The starting design was a nanobody of 125 residues, modelled against bacterial dihydroneopterin aldolase.

Target sequence: MIEFDINGIKLYGFHGLYERERELGQFFKIDISYIMKKGKPYPDYTEVIKTATDVFLEHKYHYLEDVADALCDKILSLFHVESVKIRVTKLHPPLNIDVENVSCTVEKRK

Starting nanobody: QVQLQESGGGLVQAGGSLRLSCAASGHTSSIATMGWFRQAPGKEREFVGAILLISGSTSYADSVKDRFTISRDNAKNTVYLEMNNLKPEDTAVYYCAALEWYTLAPPVLERADYWGQGTQVTVSS

Predicted starting complex, target first:
């Protein structure tokens, strides 16, 4: 079993439940892990990053779960992987409490 | 540390074309997005366009859409601004900006950490 990890894709996006988040945006981080299919060509990781940035920047979602879900679906559809795990993090969530960040992780298998 | 150097500015007749270049040097592997801004005398700096270096995806201000094209040469760490059908209203100092975050949003790019010194473009009638 071979796992490939892409950590710390830095993006600015307009996802969130609150109108201020969708209007002003905030900083996000994406982490991607995928399990390669035995006997298939390895995915080109720069194409995986390109796919993730395109999906992330093309849409506006209310929920982190939907961002991660869409990323998983797209990667599974384009690349020869057994599974993919996506973690999407809001680096400075607009909360009136002392938390460093919030994140959502979605994992999908073929 | 990233340094940006614009080139290619000058005087051109209305209806003409000009190509600007922005070469990045230093710690260029950290750059995710590059963009162009311009500032005419007495006016606020305005967004011209941007490009994501990983994909080549671009975005443009409405005032230059269909006339200006941004392209990249990742091997040379350089982006270009091809300006066609130039108008006197395009006269400005053109600035290159670089950001370590993937985004095509003009307000985010306007706050970029790295800026060139600018190159003058003058369009005469």
């Amino acid at each position: 079993m071979i796992e490939f990890d892409i950590n710390g894709i830095k993006l600015y996006g307009f996802h969130g439940l609150y109108e201020r988040e969708r209007e002003l945006g905030q900083f996000f981080k994406i982490d991607i892990s995928y399990i390669m299919k035995k006997g298939k060509p390895y995915p080109d990781y720069t194409e995986v990053i390109k796919t993730a940035t395109d999906v992330f920047l093309e849409h506006k979602y209310h929920y982190l779960e939907d961002v991660a879900d869409a990323l998983c679906d797209k990667i599974l559809s384009l690349f020869h992987v057994e599974s993919v795990k996506i973690r999407v993090t809001k680096l400075h969530p607009p909360l009136n409490i002392d938390v460093e960040n919030v994140s959502c992780t979605v994992e999908k298998r073929k | 540390q990233v340094q940006l150097q614009e080139s290619g500015g000058g005087l051109v007749q209305a209806g003409g074309s000009l190509r600007l270049s922005c070469a990045a040097s230093g710690h260029t592997s950290s750059i995710a997005t590059m963009g162009w801004f311009r500032q005419a005398p007495g006016k606020e700096r305005e967004f011209v366009g941007a490009i994501l270096l990983i994909s080549g995806s671009t975005s443009y201000a409405d005032s230059v859409k269909d006339r200006f094209t941004i392209s990249r040469d990742n091997a040379k760490n350089t982006v270009y601004l091809e300006m066609n059908n130039l108008k006197p209203e395009d006269t400005a100092v053109y600035y290159c900006a670089a950001l370590e975050w993937y985004t095509l949003a003009p307000p985010v790019l306007e706050r970029a950490d790295y800026w060139g010194q600018g190159t003058q473009v003058t369009v005469s009638s």

All structures and binding effects described here were computed, not measured. Numbering runs sequentially along each chain, without an antibody scheme.

The nanobody sat with CDR2 against a target helix and CDR3 along a strand. In CDR2, Leu52 rested on target Leu57, Ile54 on Ile49, Lys50 and Thr53, and Ser55 on Lys50. In CDR3, Glu100 formed a salt bridge with target Lys10, while Trp101 lay against Lys10, Leu11, Phe27 and Leu91. Binder Tyr102 touched target Ile9, Leu11 and Thr53, and its backbone hydrogen-bonded to those of Lys10 and Tyr12. Binder Ala105 and Val108 met target Phe14 and Tyr12, respectively. This design was the first running best, and every edit was made in the binder.

## Candidate 1

With I54L/Y102T, predicted binding was much weaker, and the model could not place the binder reliably. Leucine shifted the branch point of a side chain that had fitted the target helix, while threonine removed the ring lying between helix and strand. Either could have been responsible.

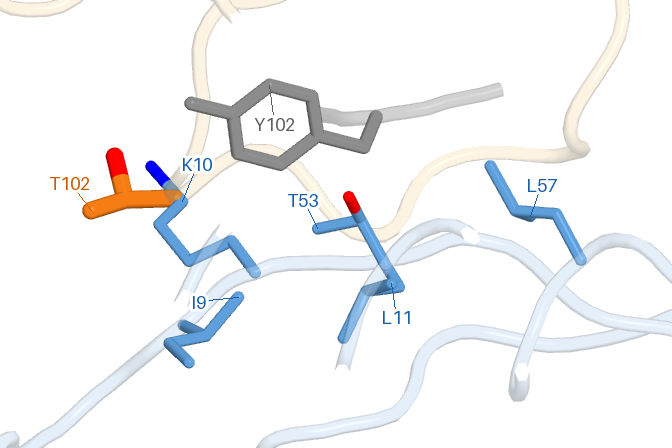
Y102T, overlaid on the earlier pose near target Ile9, Leu11 and Thr53, with the old side chain gray, the new one orange and target residues blue. Only one of the repeated predictions is pictured each time, with dashes for its possible hydrogen bonds; the description keeps to bonds found in a majority of the models.

## Candidate 2

L52W/I54T/E100D was far less likely to bind, by the model. No dependable pose emerged. Tryptophan may have crowded target Leu57, threonine offered the helix less nonpolar surface, and aspartate had a shorter reach toward target Lys10.

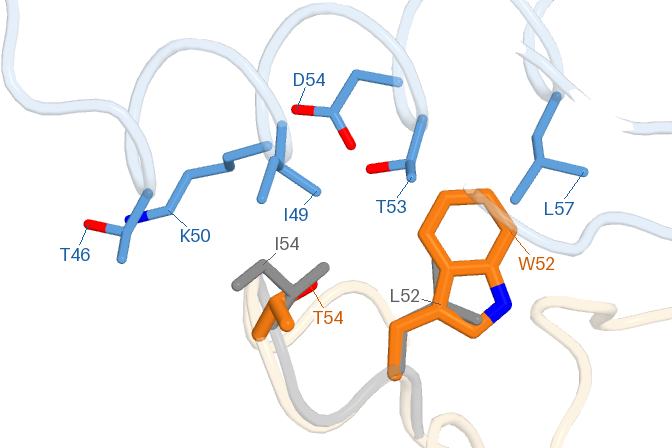
L52W/I54T, superimposed on the earlier pose beside target Ile49, Lys50, Thr53 and Leu57.

## Candidate 3

S57N/V108A was a better predicted binder. Binder Ser57 had only grazed target Asp54, whereas the longer asparagine donated a hydrogen bond to it. Ala108 still rested on target Tyr12, as valine had. The new bond was a plausible source of the gain, though neither edit was tested alone. Both were carried forward.

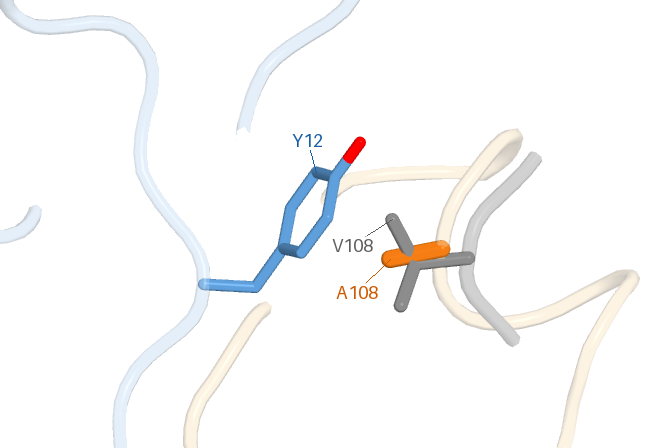
V108A beside target Tyr12.

## Candidate 4

L52R/S55R/T103E/A105T was predicted to diminish binding sharply, leaving the pose uncertain. The arginines put positive charge beside the target's nonpolar Leu57 and its already positive Lys50. In CDR3, glutamate and threonine brought more polarity to positions that had lain against target Tyr12 and Phe14. Any of these mismatches could have contributed.

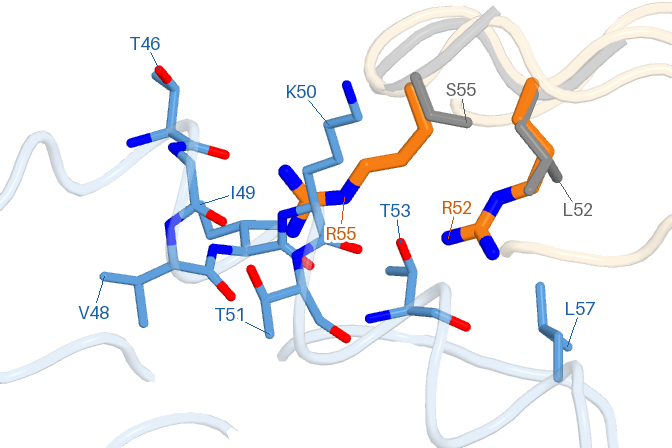
L52R/S55R, laid onto the earlier pose near target Lys50, Thr53 and Leu57.

## Candidate 5

The predicted effect of S55Y/W101M/Y102M was strongly negative. Without a trustworthy pose, only the old contacts offered clues. Flexible methionines replaced the flat rings that had covered the target strand around Leu11, and a bulky tyrosine replaced the small serine next to target Lys50.

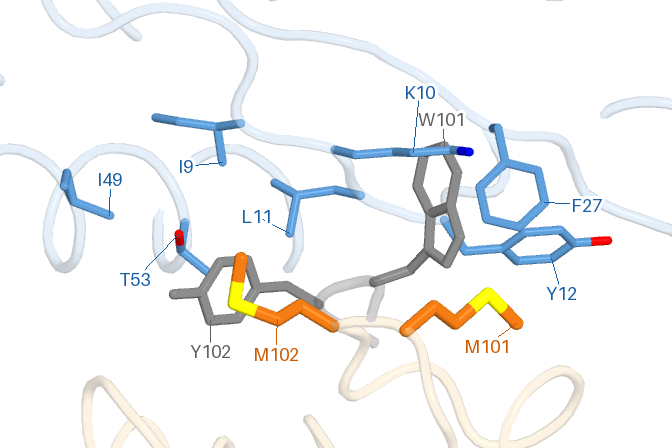
W101M/Y102M with target Ile9, Lys10, Leu11, Tyr12 and Phe27.

## Candidate 6

M34V/N57K/W101F/L104Y was predicted to boost binding. Binder Lys57 replaced the hydrogen bond to target Asp54 with salt bridges to Asp54 and Glu58, a natural match for this acidic end of the helix. Tyr104 reached target Leu57, where leucine had made no lasting contact. Phe101 kept the tryptophan's partners, suggesting that a smaller ring sufficed, and position 34 in CDR1 stayed off the interface.

Nearby, binder Thr103 gained a hydrogen bond to the backbone of target Tyr12, and Ala105 also settled against that residue. The credit could not be divided, and all four edits entered the running best.

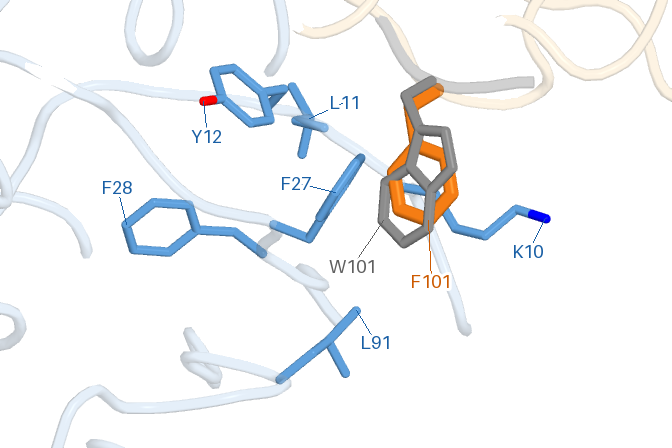
W101F among target Lys10, Leu11, Phe27 and Leu91.

## Candidate 7

L52G/S55Y/F101G made a far poorer predicted binder, with no convincing placement. The glycines removed the side chains that had covered target Leu57 and the patch around Phe27, and may also have loosened both loops. Tyrosine again added bulk beside target Lys50.

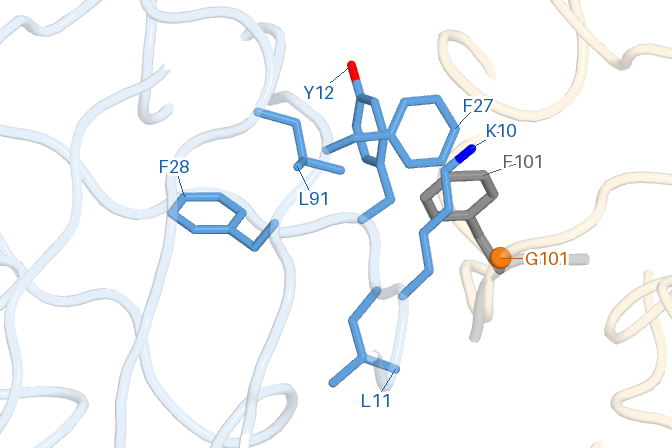
F101G near target Lys10, Leu11, Phe27 and Leu91.

## Candidate 8

After L52Y/Y102A, predicted binding was far weaker and the pose was unresolved. Alanine could in principle make the same backbone hydrogen bonds as binder Tyr102, but its methyl group could hardly span target Ile9, Leu11 and Thr53. Tyrosine at 52 may also have been too large for the space beside target Leu57.

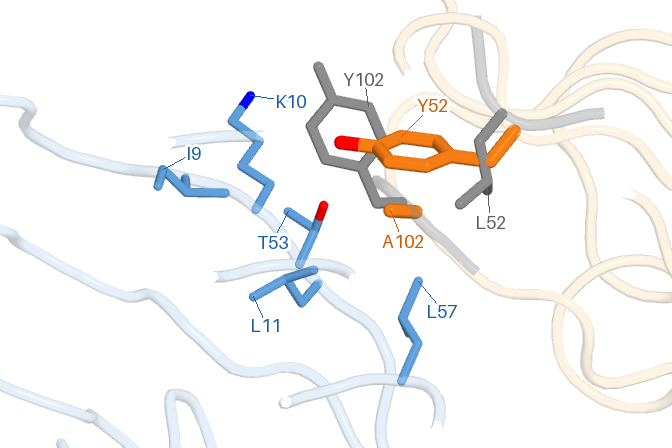
L52Y/Y102A with target Ile9, Leu11, Thr53 and Leu57.

## Candidate 9

S55F/K57R had a large negative effect on predicted binding. Arginine kept the salt bridges to target Asp54 and Glu58, and Phe55 spread from Lys50 onto Ile49 and Thr53. However, binder Leu52 lost target Leu57, and binder Ile54 lost Thr46 and Ile49. The ring seemed to have won its contacts by displacing its neighbors, although arginine could have shared the blame.

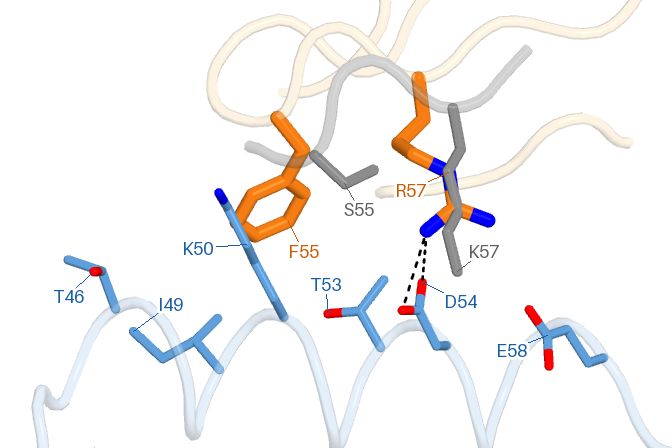
S55F/K57R against target Ile49, Lys50, Thr53, Asp54 and Glu58.

## Candidate 10

With I31L/A32K/L99V, predicted binding was stronger. None of these positions, 31 and 32 in CDR1 and 99 in CDR3, steadily touched the target before or after. Binder Phe101 gained target Tyr12 but left Leu11 and Leu91, and binder Glu100 lost its salt bridge to Lys10. These contacts did not explain the gain, which may have come from a change in loop shape. The candidate became the running best.

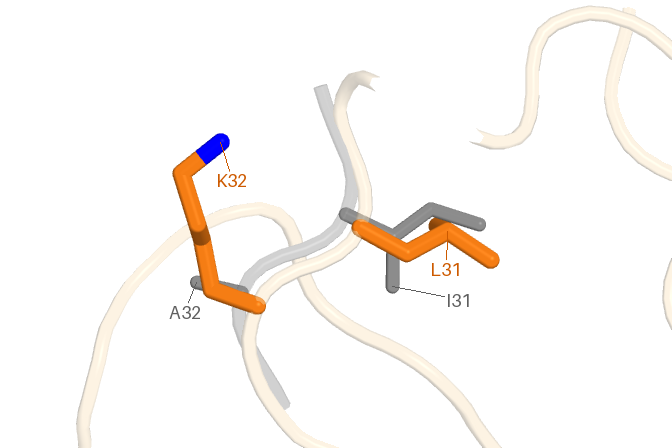
I31L/A32K, with no target residue close enough to be drawn.

## Candidate 11

I54D/Y102F was much less likely to bind, by the model. Binder Ile54 had lain across target Thr46, Ile49 and Lys50, but aspartate only brushed Lys50, despite their opposite charges. Phe102 retained the tyrosine's packing and backbone hydrogen bonds. This pointed to lost nonpolar contact at 54, without excluding a role for the missing hydroxyl at 102.

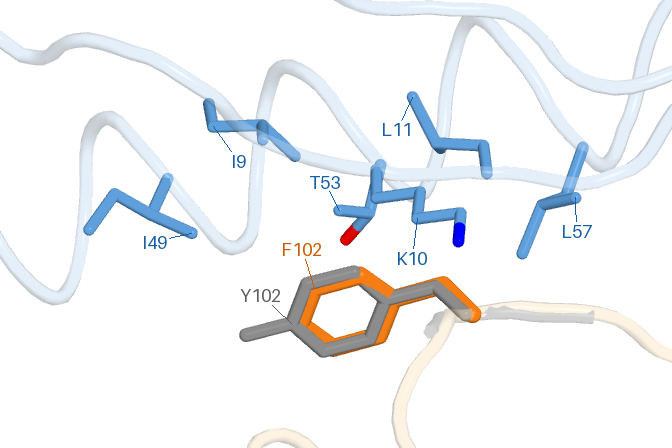
Y102F among target Ile9, Lys10, Leu11 and Thr53.

## Candidate 12

S55G/K57R/Y102F/A108T was predicted to diminish binding greatly, and no reliable pose was found. Glycine removed the side chain touching target Lys50, and threonine added a polar branch beside Tyr12. Arg57 and Phe102 had each preserved their contacts earlier, but only in poorer predicted binders, so neither could be assumed harmless.

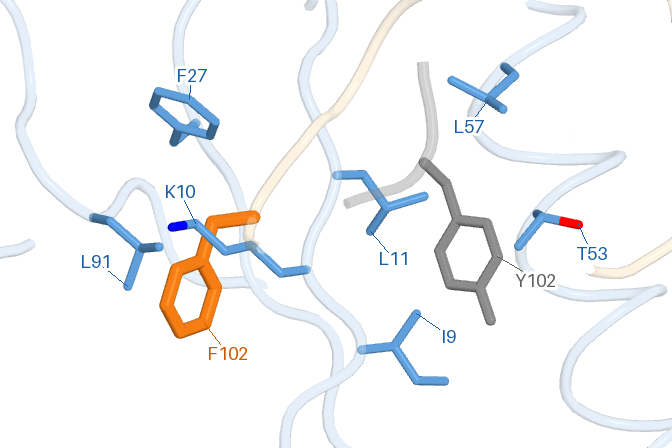
Y102F, overlaid on the earlier pose near target Ile9, Leu11 and Thr53.

## Candidate 13

L52I/S55F/A108G gave a much poorer predicted binder. Ile52 hardly reached target Leu57, and Gly108 nearly lost Tyr12. Phe55 lay on target Ile49 and Lys50, while binder Ile54 lost its hold on Thr46, Ile49 and Lys50. The echo of candidate 9 suggested that a ring at 55 competed with Ile54 for the same surface.

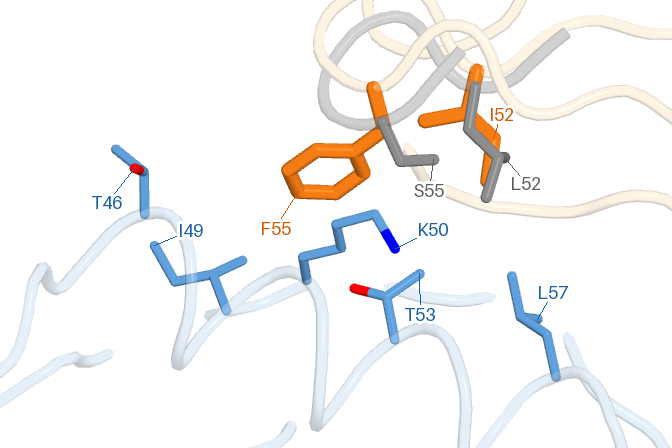
L52I/S55F beside target Ile49, Lys50 and Leu57.

## Candidate 14

For S55A/K57G/F101L/Y102M, the predicted effect was heavily negative, and the binder's position was in doubt. Glycine could not form the salt bridges to target Asp54 and Glu58, and alanine dropped the hydroxyl near Lys50. Leucine and methionine kept CDR3 nonpolar but probably fitted the strand less well than the rings had.

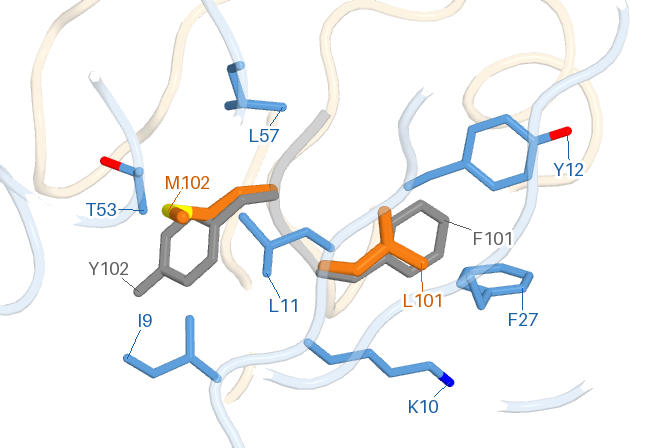
F101L/Y102M, superimposed on the earlier pose with target Ile9, Leu11, Tyr12 and Phe27.

## Candidate 15

Predicted binding was much weaker with F101M/Y102L/Y104M/A105W, which yielded no credible pose. CDR3 lost the rings that had rested on the target strand and on Leu57 of the helix. It gained one at 105, where alanine had sat against target Tyr12 and Phe14, perhaps with little room to spare.

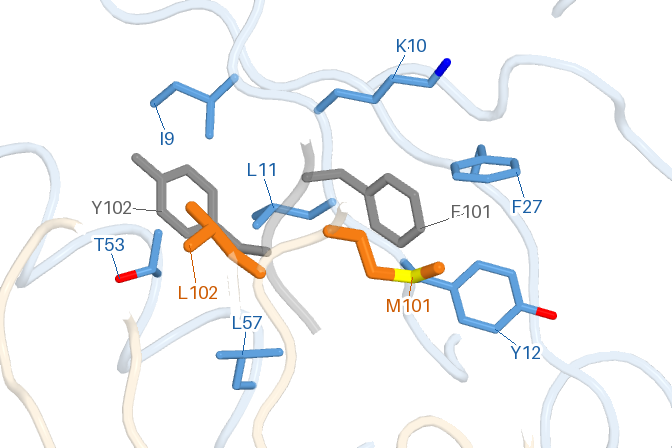
F101M/Y102L near target Ile9, Leu11, Tyr12, Phe27 and Thr53.

## Candidate 16

K57S/E100D/A105S/A108V was a poorer predicted binder. Ser57 hydrogen-bonded to target Asp54 but gave up the salt bridges. Ser105 kept target Phe14 and lost Tyr12, and binder Thr103 lost both its packing and its hydrogen bond there. Val108 still touched Tyr12, while position 100 remained without a steady partner. Lost charge pairing and a looser hold on Tyr12 were both plausible causes.

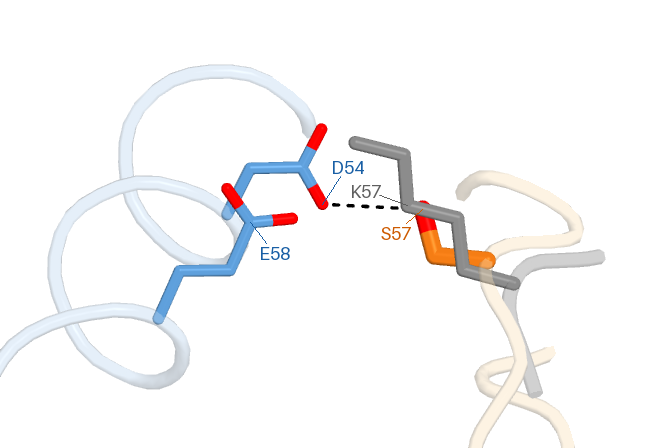
K57S beside target Asp54 and Glu58.

## Candidate 17

L52G/S55T was far less likely to bind, by the model, and had no well-defined pose. As in candidate 7, glycine left no side chain at 52 to cover target Leu57. Threonine added only a methyl group near Lys50, but its effect could not be separated from that loss.

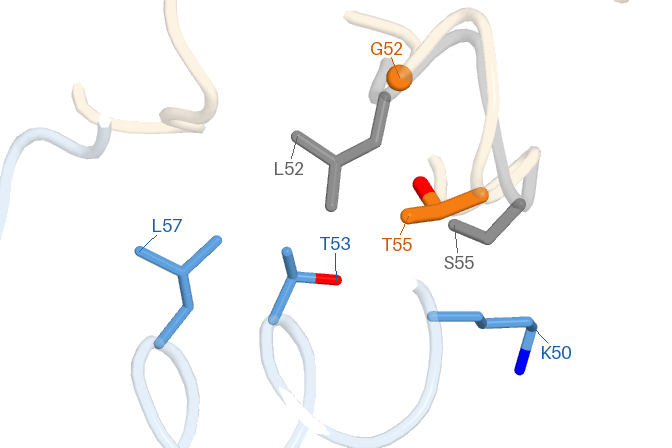
L52G/S55T with target Lys50, Thr53 and Leu57.

## Candidate 18

I54Y/A105G/A108G was predicted to diminish binding severely, and the model settled on no firm placement. Tyrosine may have fitted the helix around target Ile49 less well than the compact isoleucine. The glycines removed the methyl groups resting on target Tyr12 and Phe14, and probably made CDR3 more flexible.

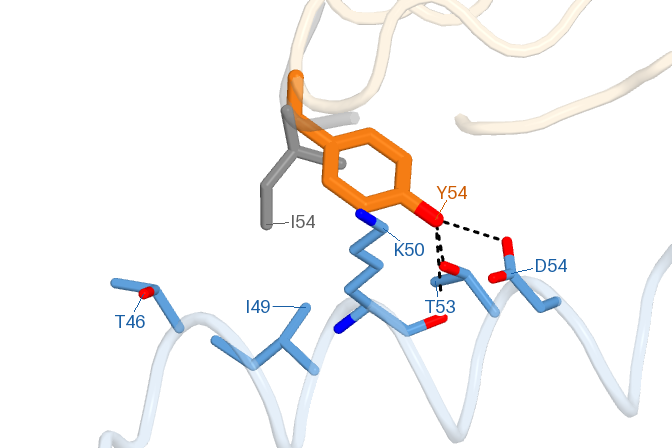
I54Y near target Thr46, Ile49, Lys50 and Thr53.

## The final design

Candidate 10 was the best overall. It was a far better predicted binder than the start, with a confidently modelled interface, and carried I31L/A32K/M34V/S57K/L99V/W101F/L104Y/V108A.

Final nanobody: QVQLQESGGGLVQAGGSLRLSCAASGHTSSLKTVGWFRQAPGKEREFVGAILLISGKTSYADSVKDRFTISRDNAKNTVYLEMNNLKPEDTAVYYCAAVEFYTYAPPALERADYWGQGTQVTVSS

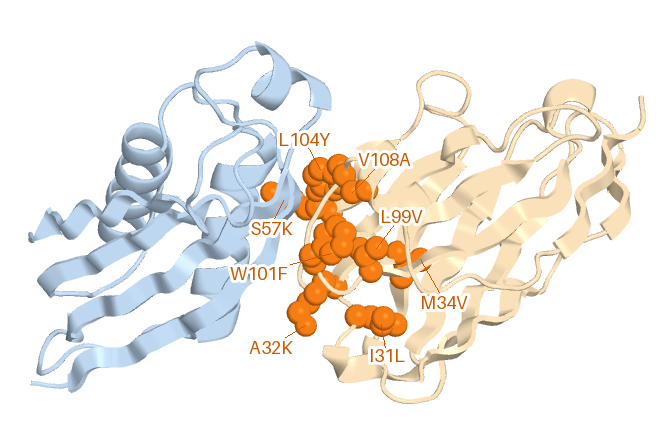
The whole final complex, with the target pale blue, the binder pale orange and side chains that differ from the start as orange spheres.

## What the predictions favored

Along the target strand, the predictions favored aromatic rings in CDR3: Phe101 against Lys10, Tyr12 and Phe27, and Tyr102 against Ile9, Leu11 and the helix's Thr53, with its backbone paired to the strand. Around target Tyr12 and Phe14, they favored small side chains, with Thr103 supplying a hydrogen bond and Ala105 and Ala108 packing closely.

On the helix, they favored binder Leu52 and Tyr104 over target Leu57, the branched, nonpolar Ile54 across Thr46, Ile49 and Lys50, and the small Ser55 beside Lys50. The acidic Asp54 and Glu58 were best served by binder Lys57, whereas the salt bridge to target Lys10 appeared dispensable.

Because edits always came in groups, these preferences remained inferences. Every candidate that changed binder position 52, 54, 55 or 102 was a much poorer predicted binder, even when the substitution looked conservative. The predictions favored leaving those residues in place and avoiding rings at 55, charge at 52 or 54, nonaromatic side chains at 101 or 102, and glycine at contact positions.